# Covering an acidic patch on a carrier domain

The binder covers a patch of the target where a helix end, a loop and the start of another helix meet. Greasy and aromatic side chains lie there among many acidic ones. The target is a carrier domain-containing protein from the Microgenomates group; carrier domains shuttle tethered intermediates between enzymes. Nothing here has been tested at the bench: the structures and every effect on binding are model predictions.

Target sequence: MSKFENINKLLLFKQTLAEFLGLDVEDIGNDDGLYEELHMQPSDLSDFLHKLGELGFDTTKTDLTKVESVDDLIETLEIEENE

Starting design, a 94-residue minibinder: SISVEEAKRILERVKEAVIRENPDSRRIVERLADILEEAIERYEGIDPEEIRRLREYLNAEFRRRFPEEDEEAKSIFRRLKVDFYRALRRALNQ

Co-folded model of the target and the binder:
């Protein structure tokens, strides 16, 4: 993954999640619970991860039983947080 | 795309489920669902290629009708949008 692609990867993640949920990026906080605040069902999370894999994210290390928030997912996907 | 009639049936099902889980909030759920219904009519159904335009319309109408401080309305509207889009995605996968 190139250094320039890292800058866009977090934005791509957030835009993809917002589009998947039918929300705008501004409606999603990094500390929002995927189930509690964003109202995802377990099958939604699985479907979302599948979509991310098709976009080039490495989803093989994601343990769905251990992710609860948007930040948890960002960390397990190893997305570098550049400003 | 999803026809007006099908989109309205989906919205009605989503609305009633949210009301069932939040019976004290029936009136505000109905007001928020009206925004979605009006959008379905305005755009003559749901076209997956126009979802961004639909979201922009929904958010503009919400801001026009509800104060920014109304956290209950914001939370319920987010729930309605998420549940509605989930049902739309499932209908389009038929």
């Amino acid at each position: 993954m190139s250094k320039f692609e890292n800058i866009n990867k977090l934005l791509l993640f957030k835009q993809t999640l917002a589009e998947f949920l039918g929300l705008d990026v501004e409606d999603i906080g990094n500390d929002d619970g995927l189930y509690e605040e964003l109202h995802m069902q377990p099958s939604d999370l699985s479907d979302f991860l599948h979509k991310l894999g098709e976009l080039g994210f490495d989803t093989t290390k994601t343990d769905l039983t251990k992710v609860e928030s948007v930040d948890d997912l960002i960390e397990t996907l190893e997305i570098e947080e550049n400003e | 795309s999803i026809s007006v009639e099908e989109a309205k049936r989906i919205l009605e099902r989503v609305k009633e489920a949210v009301i069932r889980e939040n019976p004290d909030s029936r009136r505000i759920v109905e007001r928020l669902a009206d925004i979605l219904e009006e959008a379905i009519e305005r755009y003559e159904g749901i076209d997956p290629e126009e979802i961004r335009r639909l979201r922009e319309y929904l958010n503009a109408e919400f801001r026009r009708r509800f104060p920014e401080e109304d956290e209950e309305a914001k939370s319920i509207f987010r729930r309605l949008k998420v549940d509605f889009y989930r049902a739309l995605r499932r209908a389009l996968n038929q």

On the target, Leu21, Leu23 and Leu38 supply greasy surface, His39 sits beside them, and Glu19, Asp24, Asp27, Asp32, Glu37 and Asp44 supply negative charge. The binder answers with helix 3 (Arg55, Asn59) and helix 4 (Arg78 through Arg90).

Each round mutates the best design so far, called the reference. Mutations made together are judged together, so their separate effects stay unknown.

## Isoleucine for Arg55, tyrosine for Arg78, histidine for Val82

With isoleucine in place of Arg55, tyrosine in place of Arg78 and histidine in place of Val82, the design is far inferior by the score, and the reference stays. Arg55 pairs with target Asp24 and Arg78 with Asp32, while Val82 lies against Leu21, Leu23 and His39. The mutant's placement is too uncertain to read new contacts. Losing two positive charges beside acids is a likely cost.

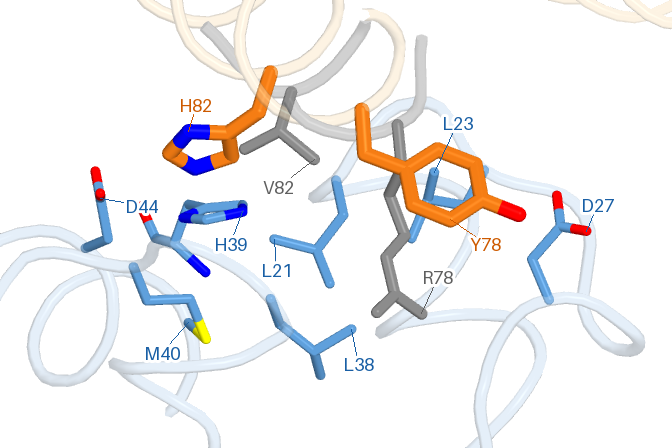
Tyrosine in place of Arg78 and histidine in place of Val82 (old side chains gray, new ones orange), near target Leu23, Asp27 and His39 (blue). Throughout, dashed lines are the polar contacts of just the one model drawn; the description keeps to bonds found in a majority of the models.

## Leucine for Arg55, phenylalanine for Val82

This round puts leucine in place of Arg55 and phenylalanine in place of Val82. Predicted affinity decreases sharply; the reference is unchanged. Leucine cannot replace Arg55's salt bridge to Asp24, and phenylalanine is much bulkier than the valine between Leu21, Leu23 and His39. Either could contribute, but the model gives no dependable pose to decide.

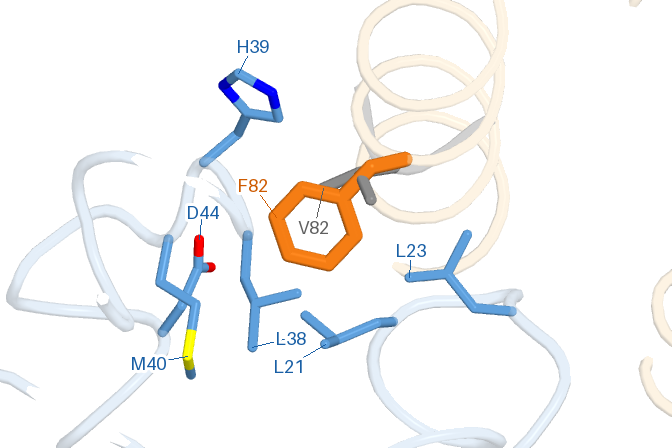
Phenylalanine in place of Val82, laid onto the earlier design's pose, near target Leu21, Leu23 and His39.

## Serine for Arg55, isoleucine for Arg78, tyrosine for Arg89

Serine in place of Arg55, isoleucine in place of Arg78 and tyrosine in place of Arg89 make a much poorer predicted binder, which is dropped. In the reference these arginines, on helices 3 and 4, form salt bridges with Asp24, Asp32 and Asp44 respectively. All three replacements are uncharged, which probably suits this acidic surface badly, though the mutant's own contacts cannot be trusted.

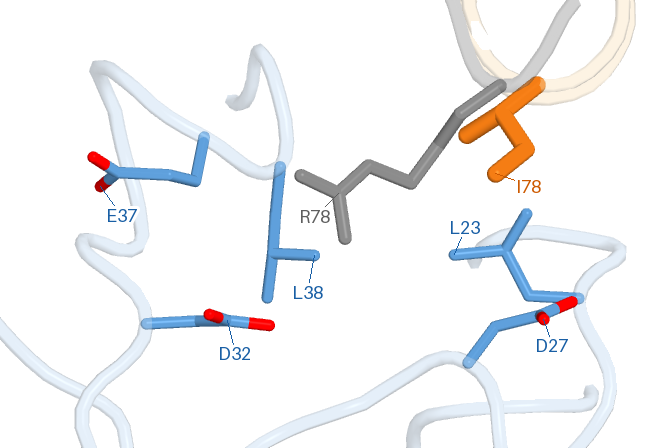
Isoleucine in place of Arg78, near target Asp27, Asp32, Glu37 and Leu38.

## Serine for Arg79, tyrosine for Val82, methionine for Arg89

Here helix 4 takes serine in place of Arg79, tyrosine in place of Val82 and methionine in place of Arg89. The result is predicted to bind much worse, so the reference holds. Arg79 lies against His39, Val82 fills the greasy spot, and Arg89 reaches Asp44 and the backbone of Phe20. No reliable pose emerges; the lost charge at 89 is one plausible reason.

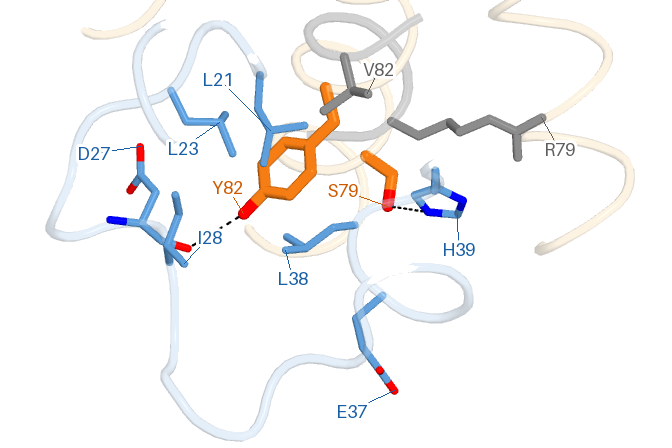
Tyrosine in place of Val82 and serine in place of Arg79, near target Leu21, Leu23 and His39.

## Lysine for Arg78, serine for Tyr85

Lysine in place of Arg78 and serine in place of Tyr85 give a design that is superior by the score and becomes the reference. Lys78 keeps the salt bridge with Asp32, the hydrogen bond to the backbone of Asp27 and the contact with Leu23, but gives up Glu37 and Leu38. Ser85 merely grazes Phe20, Leu21 and Gly22, where tyrosine had lain against Leu21 and Gly22. Contacts shrink overall, so they do not explain the gain.

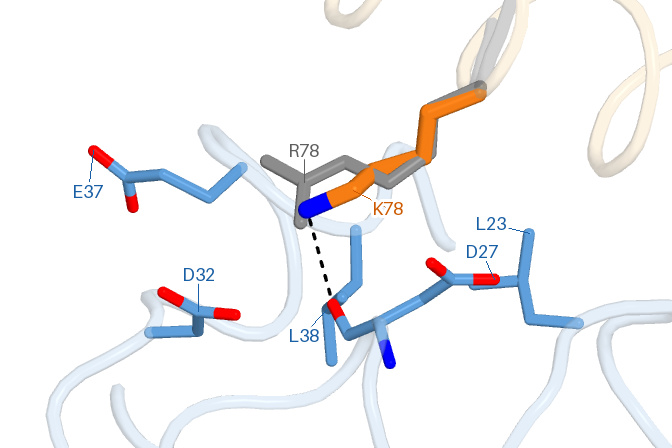
Lysine in place of Arg78, near target Leu23, Asp27 and Asp32.

## Tryptophan for Phe77, histidine for Ser85, methionine for Leu88

Next come tryptophan in place of Phe77, histidine in place of Ser85 and methionine in place of Leu88, all in helix 4. The combination is predicted to bind more tightly and is carried forward. His85 now hydrogen-bonds to the backbone of Glu19 and Phe20 and rests on Leu21 and Gly22. That polar, aromatic side chain plausibly helps, but positions 77 and 88 have no steady target contact, and their share is unknown.

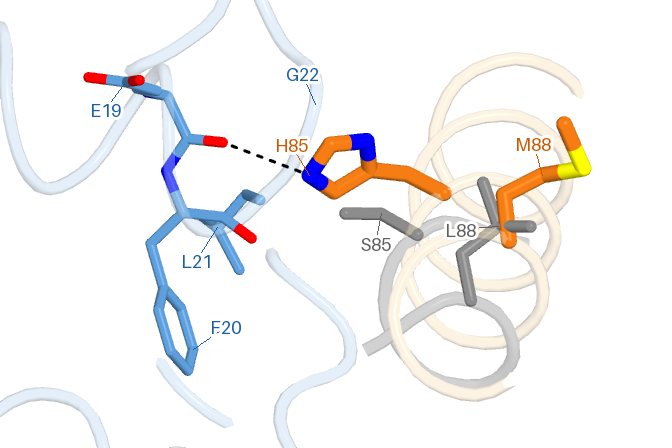
Histidine in place of Ser85 and methionine in place of Leu88, near target Glu19, Phe20 and Leu21.

## Tyrosine for Arg79, proline for Lys81

With tyrosine in place of Arg79 and proline in place of Lys81, predicted affinity falls by a wide margin, and the reference remains. Lys81 touches Leu23 and forms a salt bridge with Asp27; Arg79 rests on His39. The mutant cannot be placed with confidence. Proline fits poorly inside a helix, which is a likely source of trouble.

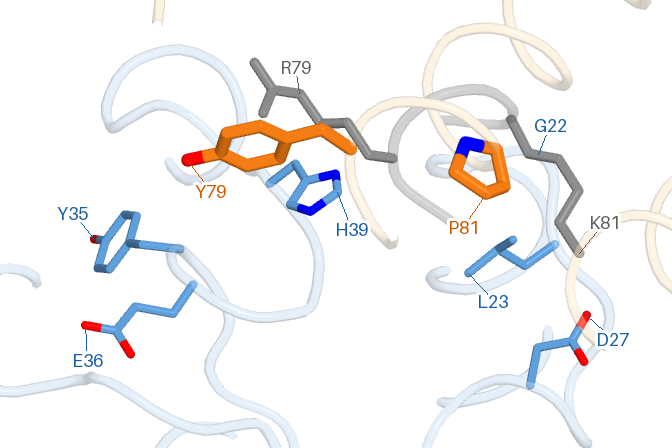
Proline in place of Lys81 and tyrosine in place of Arg79, near target Leu23, Asp27 and His39.

## Leucine for Ile46, serine for Asp47, asparagine for Ser75

Leucine in place of Ile46, serine in place of Asp47 and asparagine in place of Ser75 produce a better predicted binder, the new reference. The first two sit in a loop without steady target contact, and Asn75, in helix 4, only brushes His39 as serine did. The visible gains lie elsewhere: Arg52 forms a salt bridge with Glu19, and Arg55 rests on Gly22. How the mutations bring this about is unclear.

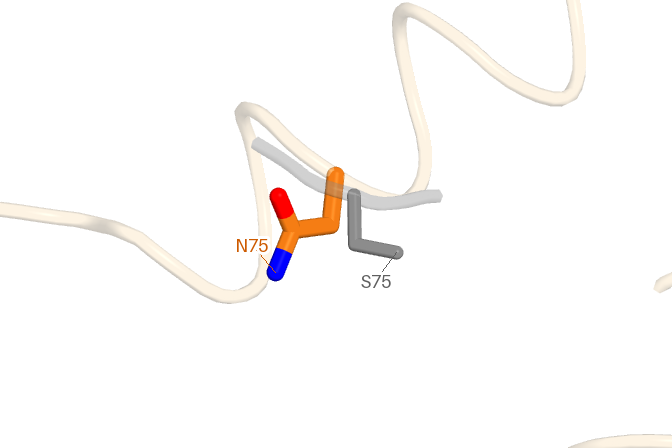
Asparagine in place of Ser75, with no target residue close enough to be drawn.

## Alanine for Glu6, tyrosine for Arg52

Alanine in place of Glu6 and tyrosine in place of Arg52 leave the design inferior by the score, and it is set aside. Glu6, in helix 1, has no steady target contact. In helix 3, Tyr52 still lies against Glu19 but cannot form the salt bridge that arginine made, a probable loss. Arg55 also lets go of Leu23.

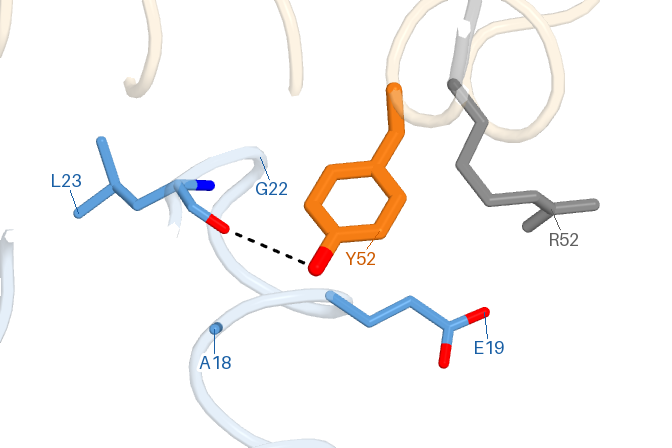
Tyrosine in place of Arg52, near target Glu19, Gly22 and Leu23.

## Glutamine for Glu56, alanine for Leu58, arginine for Asn59

In helix 3, glutamine replaces Glu56, alanine replaces Leu58 and arginine replaces Asn59. This trio is predicted to bind more weakly, and the reference stands. Arg59 gains a salt bridge with Asp24, where asparagine had a hydrogen bond. Yet Arg52 loses Glu19 and Arg55 loses Leu23, so the new charge pair apparently does not pay for its surroundings. Positions 56 and 58 show no steady target contact.

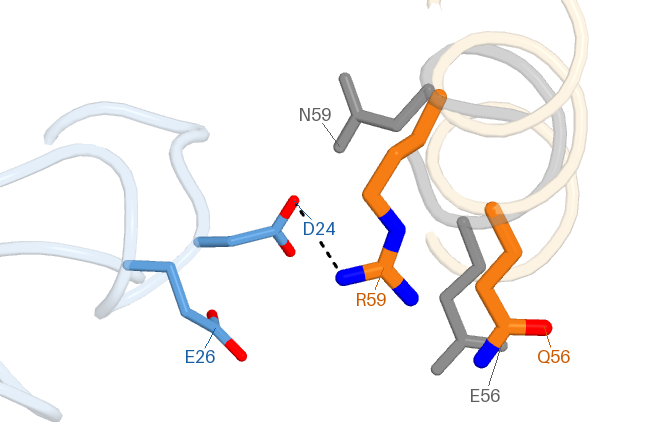
Arginine in place of Asn59 and glutamine in place of Glu56, near target Asp24 and Glu26.

## Valine for Arg55, glutamate for Arg79, lysine for Arg89

Valine in place of Arg55, glutamate in place of Arg79 and lysine in place of Arg89 yield a poorer predicted binder; the reference is kept. Val55 still touches Gly22 but loses Leu23 and the salt bridge with Asp24. Glu79 stays against His39, and Lys89 keeps its hydrogen bond to the backbone of Phe20 but not its pairing with Asp44. Less positive charge facing an acidic surface probably hurts.

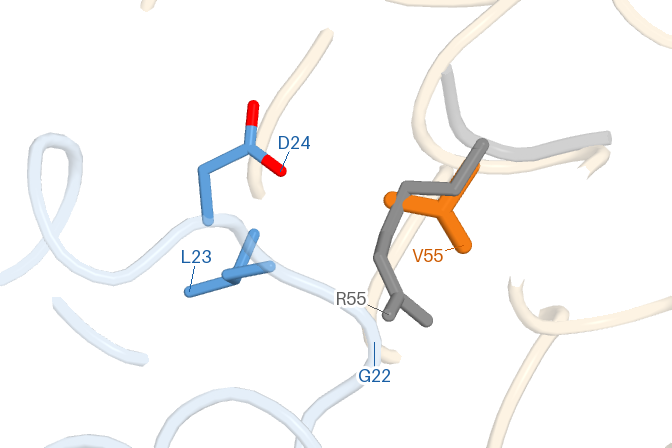
Valine in place of Arg55, near target Gly22, Leu23 and Asp24.

## Tyrosine for Arg52, arginine for Asn59

Tyrosine in place of Arg52 joins arginine in place of Asn59, and the pair is predicted to bind worse than the reference, which stays. Arg59 again forms a salt bridge with Asp24, but Tyr52 loses Glu19 altogether. Arg55 comes away from Gly22 and Leu23, and Arg86 no longer lies against Asp44. One added ion pair seems poor compensation for these losses.

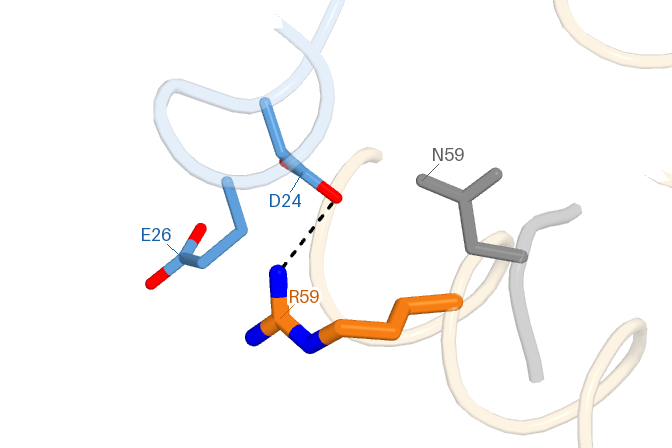
Arginine in place of Asn59, near target Asp24 and Glu26.

## Phenylalanine for Asn59, leucine for Lys78, methionine for Arg89

Phenylalanine in place of Asn59, leucine in place of Lys78 and methionine in place of Arg89 lower predicted affinity, so the design is not adopted. Leu78 still lies on Leu23 and Asp27 but loses its polar links to Asp27 and Asp32. Phe59 and Met89 hold no steady contact, and Arg90 drops its hydrogen bond to Ser43. Greasy side chains cannot replace the lost charge pairs, a likely part of the cost.

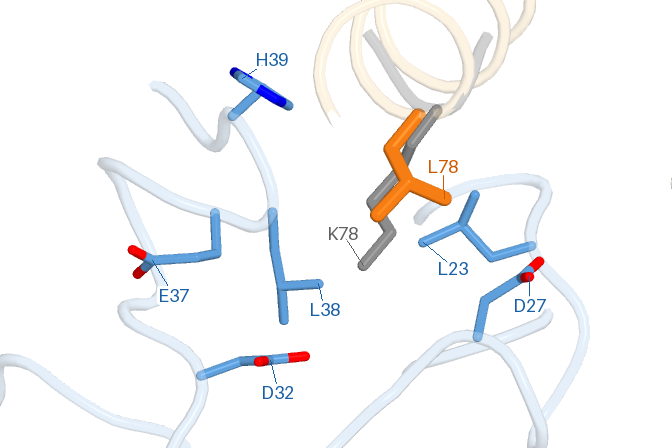
Leucine in place of Lys78, near target Leu23, Asp27 and Asp32.

## Isoleucine for Arg52 and Arg55, glutamate for Arg86

Isoleucine in place of both Arg52 and Arg55, with glutamate in place of Arg86, makes the design far inferior by the score; the reference is retained. Arg86 pairs with Asp44, hydrogen-bonds to the backbone of His39 and touches Gln41. Glutamate would set negative charge against Asp44, probably repelling it. The pose itself is unreliable.

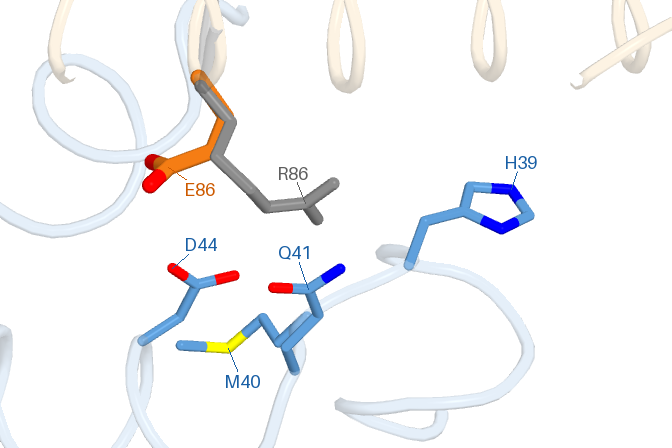
Glutamate in place of Arg86, laid onto the earlier design's pose, near target His39, Gln41 and Asp44.

## Lysine for Arg55, methionine for Arg89

Lysine in place of Arg55 and methionine in place of Arg89 are together predicted to bind more weakly, and the reference does not change. Lys55 keeps the salt bridge with Asp24 and hydrogen-bonds to the backbone of Leu23, but no longer rests on Gly22 and Leu23. Met89 loses Phe20 and Asp44, and Arg90 loses Ser43. Methionine's lack of charge is a reasonable suspect.

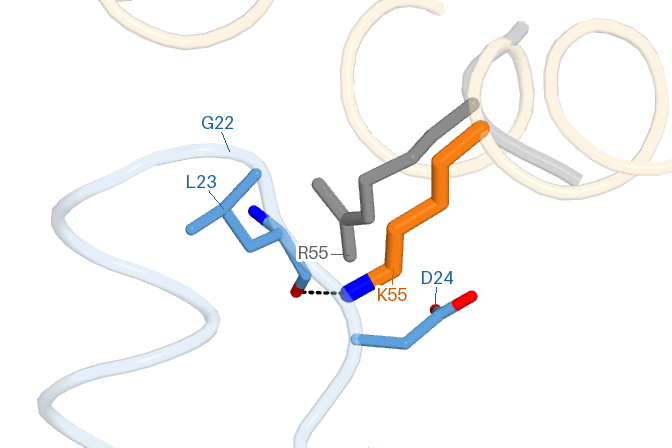
Lysine in place of Arg55, near target Gly22, Leu23 and Asp24.

## Leucine for Val82, methionine for Arg89, histidine for Arg90

With leucine in place of Val82, methionine in place of Arg89 and histidine in place of Arg90, the design is a much poorer predicted binder and goes no further. Leu82 keeps Leu21 and Leu23, trading His39 for Leu38. Met89 and His90 hold nothing steadily, so both salt bridges to Asp44 vanish, probably a serious loss. New hydrogen bonds from binder Arg79 and Asp83 to His39 do not make up for it.

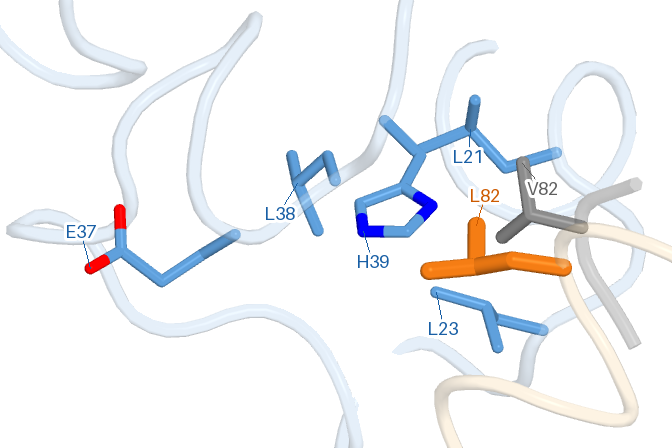
Leucine in place of Val82, near target Leu21, Leu23, Leu38 and His39.

## Tyrosine for Lys78, histidine for Arg86

Tyrosine in place of Lys78 and histidine in place of Arg86 cut predicted affinity heavily, leaving the reference in place. Tyr78 keeps only Leu23. His86 hydrogen-bonds to the backbone of Leu38 and His39 and lies on His39 and Met40, but its salt bridge with Asp44 is gone. Arg52 also loses Glu19. Missing charge pairs likely outweigh the new contacts around His39.

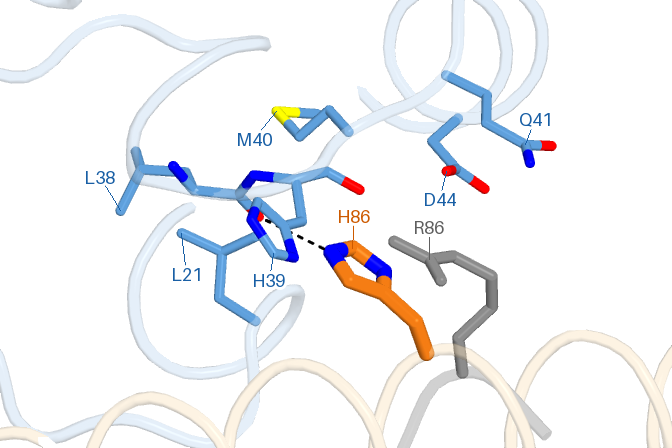
Histidine in place of Arg86, near target Leu38, His39, Met40 and Asp44.

## Tyrosine for Arg52, histidine for Val82, lysine for Arg89

Tyrosine in place of Arg52, histidine in place of Val82 and lysine in place of Arg89 are predicted to bind far worse together, and the reference survives. Histidine is more polar than the valine it replaces between Leu21 and Leu23, a possible reason. No trustworthy pose shows what Tyr52 or Lys89 does.

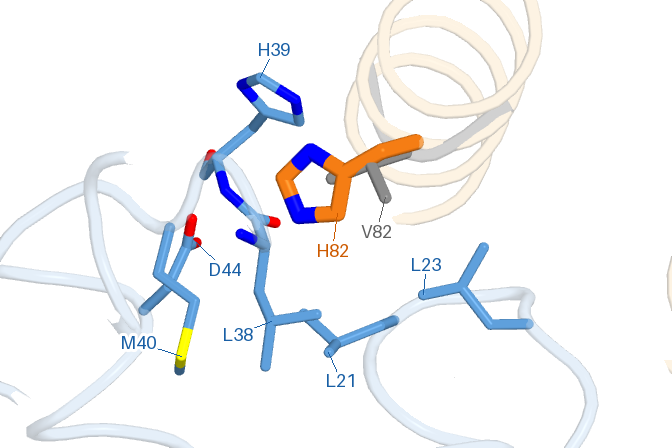
Histidine in place of Val82, laid onto the earlier design's pose, near target Leu21, Leu23 and His39.

## Alanine for Leu32, glutamine for Glu56

Alanine in place of Leu32 and glutamine in place of Glu56 give a design superior by the score, and it becomes the reference. Position 32, in helix 2, has no steady target contact; Gln56 just grazes Asp24. Removing a negative charge near that aspartate may ease repulsion. Asn59 gains a hydrogen bond to Asp27 and Asn75 one to His39, while Arg55 leaves Leu23.

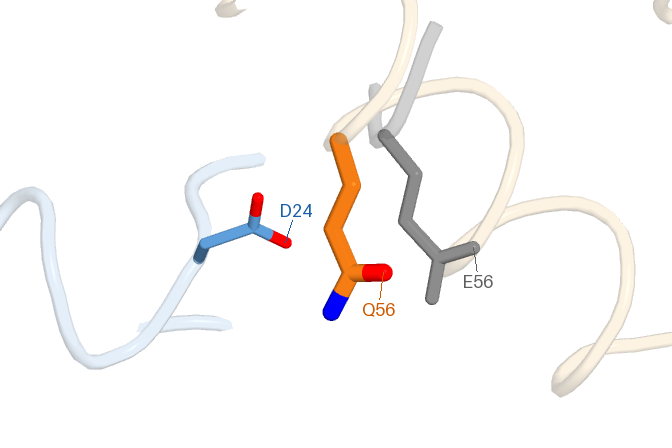
Glutamine in place of Glu56, with the old binder laid onto the new pose, near target Asp24.

## The overall best design

The last reference is the overall best, and is predicted to bind far better than the starting design. It combines the mutations at positions 32, 46, 47, 56, 75, 77, 78, 85 and 88. In its model Arg52 and Arg55 both pair with Glu19.

Final design: SISVEEAKRILERVKEAVIRENPDSRRIVERAADILEEAIERYEGLSPEEIRRLRQYLNAEFRRRFPEEDEEAKNIWKRLKVDFHRAMRRALNQ

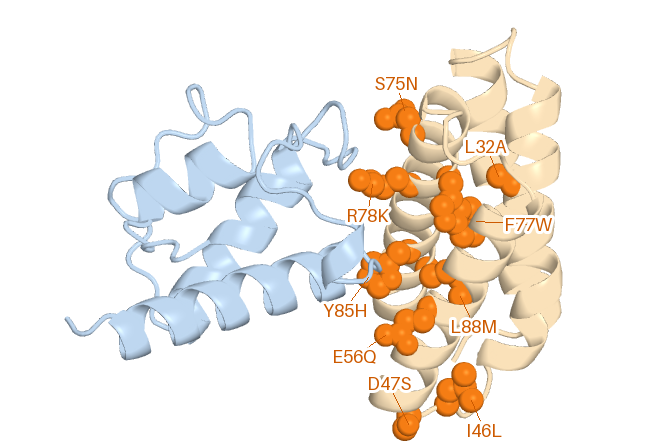
The whole final complex, target pale blue and binder pale orange, with side chains that differ from the start as orange spheres.

## What this target wants from a binder

The predictions favor positive charge facing the target's acids. On helix 4, Lys78 serves Asp27 and Asp32, Lys81 serves Asp27, and Arg86, Arg89 and Arg90 gather around Asp44. On helix 3, Arg52 and Arg55 face Glu19 and Asp24. Uncharged replacements at 52, 55, 86, 89 and 90 appear only in designs that fared worse, always alongside other mutations. Lysine has not replaced arginine successfully at 55 or 89, though it sits in an improved design at 78.

Position 82 favors a small, greasy side chain against Leu21, Leu23 and His39: every design with histidine, phenylalanine, tyrosine or leucine there fared far worse, again never alone. Position 85 appears to suit histidine, which combines polar and aromatic contact near Glu19 and Leu21. Position 59 favors asparagine; arginine gains a salt bridge there, yet neither design carrying it improved.

The predictions advise against adding acids opposite this surface, against proline within helix 4, and against judging a mutation by its new contact alone. Several losing designs gained contacts while losing others nearby, and some improvements came with mutations that hardly touch the target.